Substitutions in a minibinder against a bacterial DNA lyase

The target is a DNA lyase from Pseudomonadota, possibly one domain of the full protein. Its site is mostly helical, combining nonpolar side chains with charged and polar ones.

Target sequence: MNYANTELEATFKILKSARILANYAQEQGFEAESHNARPTYDHMGAILADSILQAGMNYRNVVKPRVEAILVSYADKKSVSDLVDLIASEGLEKLLNWSHQTKLSRFEELVTFMMKNQVITASELKERLLDDSFCTSLQRIDGIGPKTVDYMKCLVGIDSIAVDRHIKTFAKEAGLEHHDYDFLRNVFCSAADLLSISRRAFDSWVWNKLSMASSPQQSLF

Starting binder, an 88-residue minibinder: DDFSFYDRLMDVAERLIKKLKKKKKKLEKKGKKGKKEAKEIQRRMKELARLMRELRAMRASGKASRKERQKVQQRILSAAEKMLKLLD

Predicted structure:
């Protein structure tokens, strides 16, 4: 195998697949001016809760109410330092309105990670998420993988796409054969670029397009 | 907008041309069969270069529609695919 030609072939395949996907989106009613990305958060409690709770959950019915409750009840407690104080005073179960230990443990480990790495504000998180080494360290937390990191990037306004079930479904409907995470992320990002829409807005459009299906959709925004 | 896709497409096409130029030079030294293959590579490189110039002109003028640009982009992708097989 010629590894140098393999890299060129991989890039070519991404670009070709992005054209196929963009054409499919247009066939499915995509209009460049028809959709905007959802707002970002400037609240670490909301960001971290959303990131942990979203996995495997109905966003609208389960995740969104809990994130909104944090934003309303603790509007001025935006930092991780504030979040540590809130956990101490309110308790983790009350703060998240959540009782299952798996996500509670992940949330607490994530908060500890942010404190240890001196990532206190949403702006600092946004800067650190641009660093591949930081993202790799973050993924060492049990239950936090590439999707959760890309999702978190979206919440702080980094123009990215988190590949979850709705992305995989849309790719299959468009006729794409290759389904590994990095391939799909690159294809969808390149398609968004081709369609002249932000990656975050294209992700939202795909999610909305598929949310009318009976499938239990994992919401990104 | 599609400038990021355009930049990546042009970069891939340029890298492909560079690799095939090296292969063409080696083949030109290998007698009649090698010179025949080198001639085919030259033809393919000229076709791709022409399509790339066409797309650059479309973007510089600003008058070409998205559909018109996409058509040329597809032709570039098709040409590059055939040329990529020549590296094997």
């Amino acid at each position: 195998m010629n590894y140098a030609n393999t890299e060129l072939e991989a890039t070519f395949k991404i670009l070709k697949s992005a054209r196929i996907l963009a054409n499919y989106a247009q066939e499915q009613g995509f209009e460049a001016e028809s959709h905007n990305a959802r707002p970002t958060y400037d609240h670490m409690g909301a960001i971290l809760a959303d990131s942990i709770l979203q996995a495997g959950m109905n966003y609208r019915n389960v995740v969104k109410p809990r994130v909104e409750a944090i934003l309303v009840s603790y509007a001025d407690k935006k930092s991780v330092s504030d979040l540590v104080d809130l956990i101490a005073s309110e308790g983790l179960e009350k703060l998240l309105n959540w009782s299952h230990q798996t996500k509670l443990s992940r949330f607490e480990e994530l908060v500890t990670f942010m404190m240890k790495n001196q990532v206190i504000t949403a702006s600092e998180l946004k800067e650190r998420l641009l660093d591949d080494s930081f993202c790799t360290s973050l993924q060492r937390i049990d239950g936090i993988g590439p999707k959760t990191v890309d999702y978190m990037k979206c919440l702080v306004g980094i123009d990215s796409i988190a590949v979850d079930r709705h992305i995989k479904t849309f790719a299959k409907e468009a006729g794409l054969e290759h389904h590994d995470y990095d391939f799909l992320r690159n294809v969808f990002c390149s398609a968004a670029d081709l369609l002249s829409i932000s990656r975050r807005a294209f992700d939202s459009w795909v999610w909305n397009k598929l949310s009318m299906a009976s499938s239990p959709q994992q919401s990104l925004f | 907008d599609d400038f990021s896709f355009y930049d990546r497409l042009m970069d891939v096409a340029e890298r492909l041309i560079k690799k095939l130029k090296k292969k063409k030079k080696k083949l030109e030294k290998k007698g009649k069969k090698g010179k025949k293959e080198a001639k085919e590579i030259q033809r393919r490189m000229k076709e791709l270069a022409r399509l790339m110039r066409e797309l650059r002109a479309m973007r510089a003028s600003g008058k070409a529609s998205r559909k018109e640009r996409q058509k040329v982009q597809q032709r570039i992708l098709s040409a590059a695919e055939k040329m990529l097989k020549l590296l094997d």

All structures and outcomes here were computed, so they are predictions rather than measurements.

The starting binder laid its first and third helices against target Leu8, Phe12, Leu15 and Arg19, and also reached the stretch from Ser190 to Ser196. Each candidate was built on the best design so far, called the current lead, and compared with it. Substitutions always refer to the binder.

The first candidate carried D2N, at a loop aspartate that grazed target Asp193. Predicted binding was unchanged. Asn2 found no stable partner, and the starting design remained the lead.

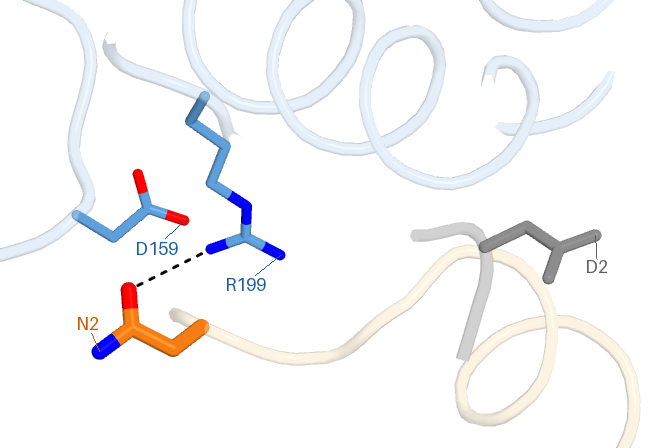
D2N near target Asp159 and Arg199, with the old side chain gray, the new one orange and target residues blue. Dashes in these pictures mark polar contacts in a single prediction; the description keeps to bonds found in a majority of the models.

D2S replaced the same aspartate with a smaller polar residue. Again the model saw no real difference, and the lead stood. Ser2 made no lasting contact either, suggesting that this position contributed little.

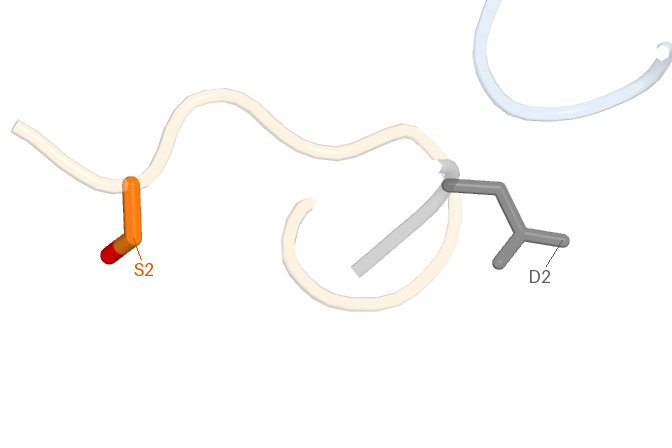
D2S, with no target residue close enough to be drawn.

F5N+R66D changed two helices. Binder Phe5 had rested against target Leu15, Arg19 and Leu194, while Arg66 hydrogen-bonded to target Ser196. Predicted binding was reduced, and the pair was dropped. Asn5 hydrogen-bonded to target Ser190 and Asp193 but left the leucines, and Asp66 touched Ser196 without bonding to it. The new polar contacts probably could not repay these losses, though either substitution could have been responsible.

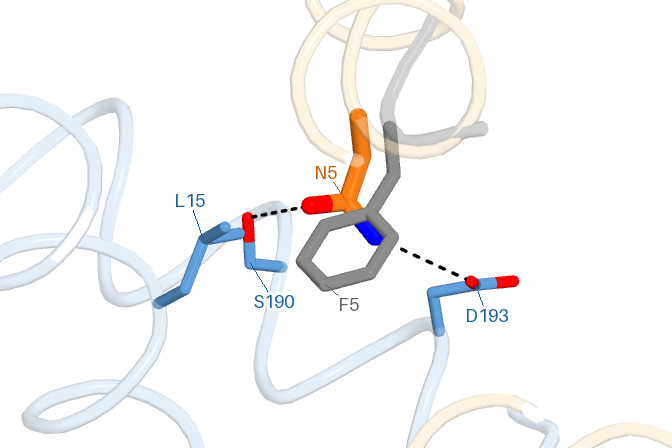
F5N with target Leu15, Ser190 and Asp193.

In K19F+Q74W, aromatic rings replaced a lysine that lay against target Leu8 and a glutamine that brushed target Arg19. The prediction stayed level. Binder Phe19 reached target Ala4 as well as Leu8, and Trp74 leaned on Arg19, but the extra bulk brought no evident benefit and was not kept.

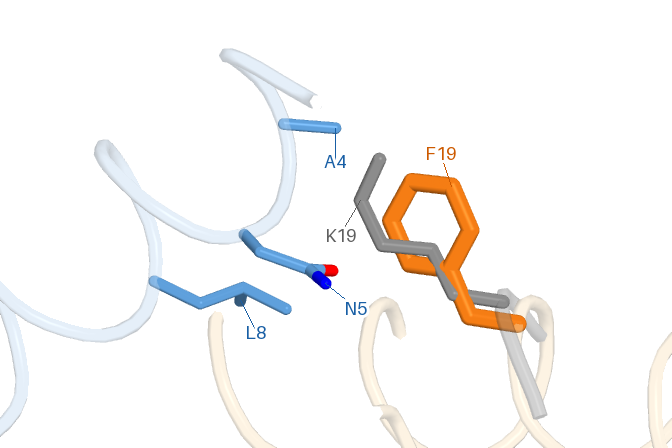
K19F with target Ala4, Asn5 and Leu8.

Next came L16F+E81A. Binder Leu16 had touched target Leu8, while Glu81 met target Phe12 and formed a salt bridge with Lys16. This candidate was about as likely to bind as the lead, by the model, and was set aside. Binder Phe16 contacted both Leu8 and Phe12, and Ala81 retained only Phe12. Added packing may have offset the missing salt bridge.

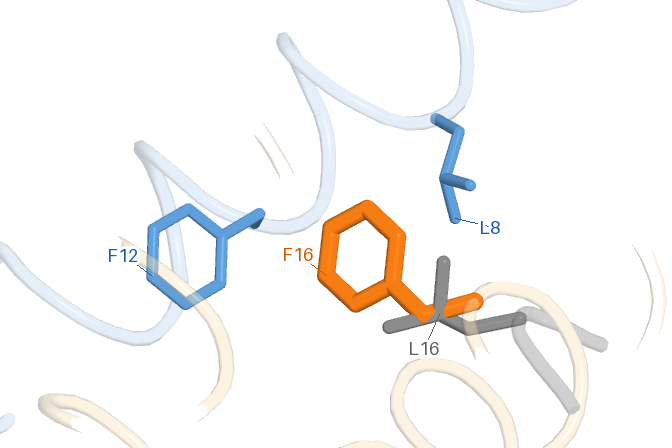
L16F with target Leu8 and Phe12.

D1S+F3K altered the N-terminal loop, where Asp1 skimmed target Asp193 and Phe3 had no consistent partner. Predicted binding improved, making this the current lead. Ser1 only grazed target Asp132, while Lys3 formed a backbone hydrogen bond with target Arg199. Removing an acid and adding a base near Asp193 may have eased repulsion, although neither substitution was tested alone.

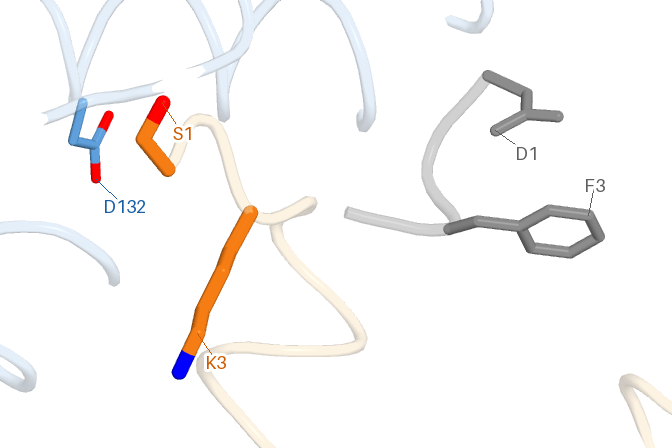
D1S+F3K with target Asp132.

Q70F was a single substitution in the third helix, at a glutamine that now made only glancing contact with target Arg19 and Leu194. The result was a predicted gain, and it was carried forward. Phe70 settled against Leu194, binder Gln73 joined it there, and binder Arg69 hydrogen-bonded to target Ser196. A broad nonpolar ring probably covered the leucine better than a flexible amide had.

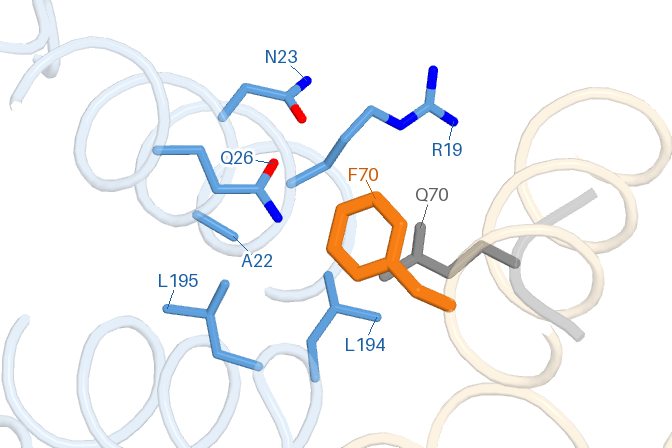
Q70F with target Arg19, Ala22, Asn23, Gln26, Leu194 and Leu195.

S1N+R15K+E81W followed. Binder Ser1 lay loosely near target Arg185 and Asn186, Arg15 paired with target Glu7 and touched Leu8, and Glu81 formed salt bridges with target Lys16 and Arg19. Predicted binding held steady, so the lead did too. Asn1 stayed peripheral and Lys15 preserved the arginine's contacts. Trp81 lay against target Phe12 and Lys16, apparently another even trade of charge pairing for packing.

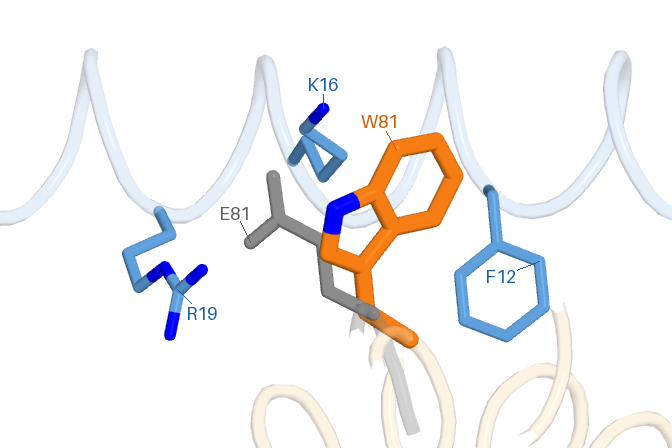
E81W with target Phe12, Lys16 and Arg19.

F5Y+F70H made two rings more polar. Binder Phe5 had nestled among target Leu15, Ala18, Ser190 and Leu194, and Phe70 also touched Leu194. There was neither a predicted gain nor a loss, and the pair was not adopted. Tyr5 kept those contacts and hydrogen-bonded to target Arg19, while His70 stayed on Leu194 and bonded to its backbone. Retaining flat rings likely preserved the essential packing.

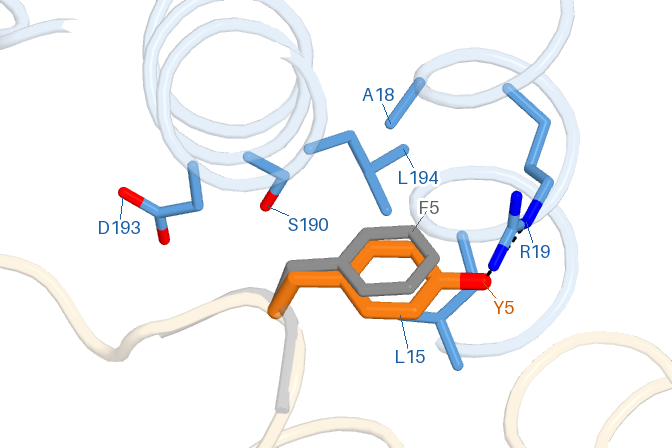
F5Y with target Leu15, Ala18, Arg19, Ser190, Asp193 and Leu194.

In S4T+Q74V+D88N, the outgoing serine had lightly touched target Asp193 and Arg199, the glutamine had hydrogen-bonded to target Arg19, and the terminal aspartate had no regular partner. By the model, this candidate was more likely to bind, and it became the current lead. Thr4 rested on Asp193, Val74 lay against Arg19 without the hydrogen bond, and Asn88 remained free. Binder Phe70 now also contacted target Ala22 and Gln26. A compact valine may have helped that ring settle, but the credit could not be divided among the substitutions.

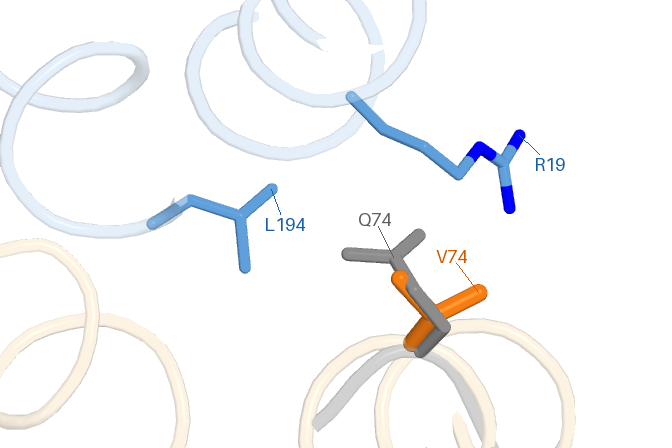
Q74V with target Arg19 and Leu194.

L9A+L16F+A80F redistributed nonpolar bulk. Binder Leu9 had contacted target Leu15, Leu16 had spanned target Leu8 and Phe12, and Ala80 had sat against Phe12. Predicted binding fell sharply, and the candidate was discarded. Ala9 scarcely reached Leu15, binder Phe16 touched only Leu8, and Phe80 met Phe12. Since L16F had been tolerated in an earlier pair, a gap at position 9 or crowding at position 80 seemed likelier causes.

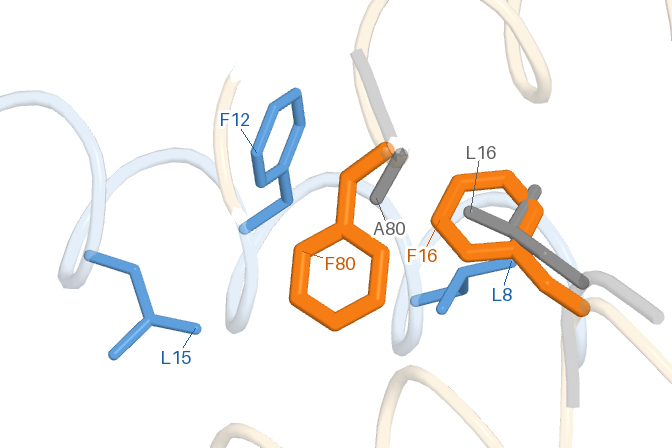
L16F+A80F with target Leu8, Phe12 and Leu15.

V12L lengthened a side chain seated against target Leu8, Thr11 and Phe12. It left predicted binding much the same and was not retained. Leu12 kept Leu8 and Phe12 but lost Thr11, so the larger residue seemed to fit without adding anything.

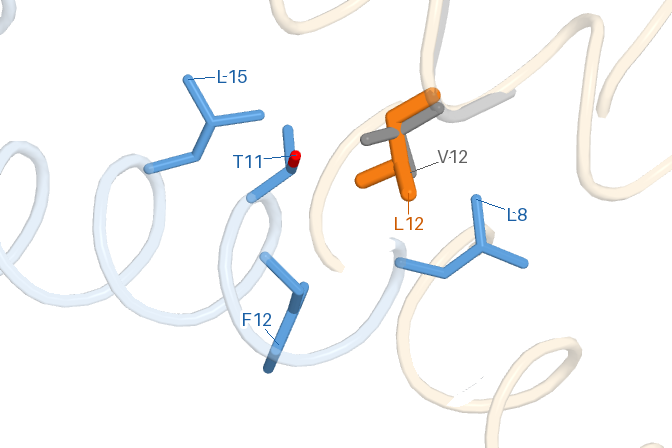
V12L with target Leu8, Thr11, Phe12 and Leu15.

K19Y+Q73T replaced the binder lysine on target Leu8 and the glutamine on target Leu194. A large predicted loss ruled it out. Tyr19 spread across target Met1, Ala4 and Leu8, whereas Thr73 hardly reached Leu194, and binder Arg8 and Val12 lost some packing. Phenylalanine had been tolerated at position 19 in an earlier pair, which cast suspicion on the shorter, branched threonine, though the tyrosine could not be cleared.

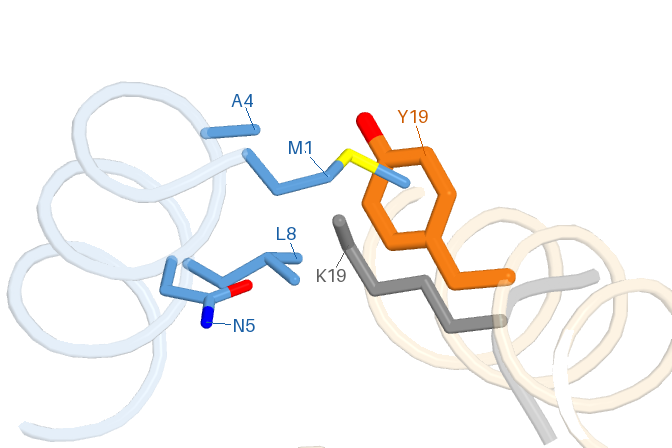
K19Y with target Met1, Ala4, Asn5 and Leu8.

L9D+F70M changed the leucine on target Leu15 and the ring that lay among target Ala22, Gln26, Leu194 and Leu195. The model made this candidate far less likely to bind, and the lead was kept. Asp9 formed a salt bridge with target Arg19 but abandoned Leu15, Met70 held only Leu194, and binder Phe5 lost part of its seat. Both substitutions gave up nonpolar contact, which the salt bridge apparently could not replace.

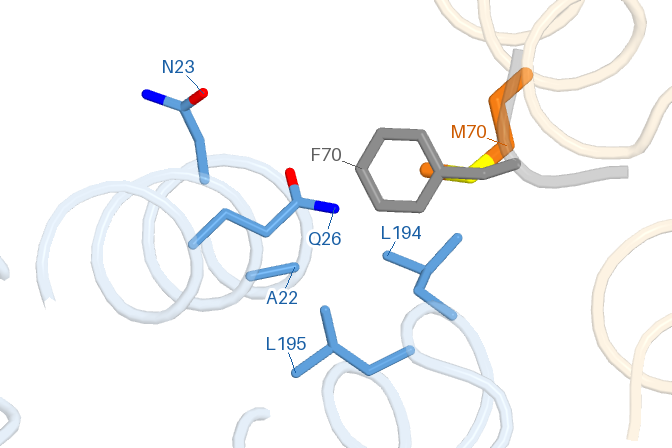
F70M with target Ala22, Asn23, Gln26, Leu194 and Leu195.

F70L changed that same ring alone, to a branched aliphatic side chain. Predicted binding was reduced, and Phe70 stayed. Leu70 merely brushed target Leu194 and lost the ring's other partners. Together with the tolerated histidine, this suggested that shape and reach mattered more here than hydrophobicity alone.

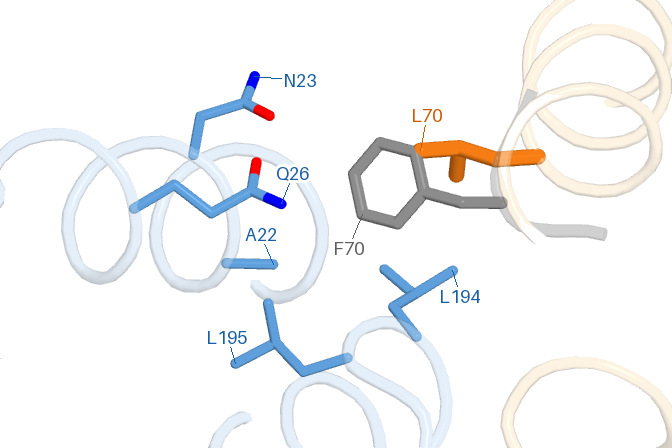
F70L with target Ala22, Asn23, Gln26, Leu194 and Leu195.

The best design overall carried D1S+F3K+S4T+Q70F+Q74V+D88N. Its predicted binding was much improved over the start, and its interface was modelled with confidence.

Final sequence: SDKTFYDRLMDVAERLIKKLKKKKKKLEKKGKKGKKEAKEIQRRMKELARLMRELRAMRASGKASRKERFKVQVRILSAAEKMLKLLN

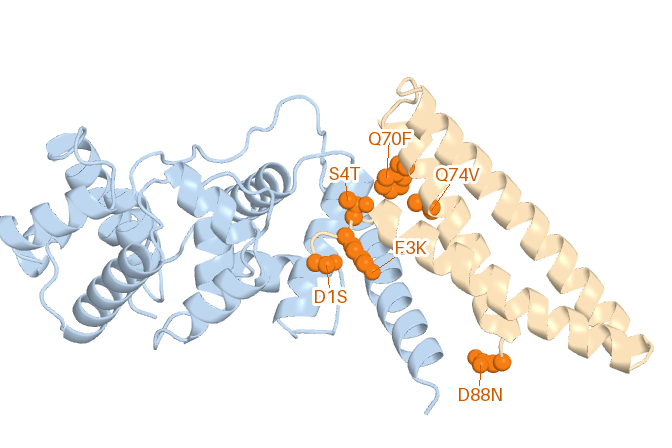
The final complex, with the target pale blue, the binder pale orange and side chains that differ from the start as orange spheres.

For this target, the predictions favored a flat aromatic ring at binder position 70, against target Leu194, the preference best supported by single substitutions. Evidence from combined substitutions favored phenylalanine or tyrosine at position 5, leucine at 9 on target Leu15, glutamine at 73, and a small residue at 80 beside target Phe12. Binder Val12, Leu16, Leu77 and Leu84 completed the nonpolar cover over target Leu8 and Phe12. At the edges, the favored design had less acidic ends, valine at 74, and arginines at 66 and 69 bonding to target Ser196, while positions 2 and 81 were permissive. The changes to avoid, by the model, were losing the ring at 70, shrinking the side chains on target Leu15 and Leu194, and trading their packing for hydrogen bonds or salt bridges.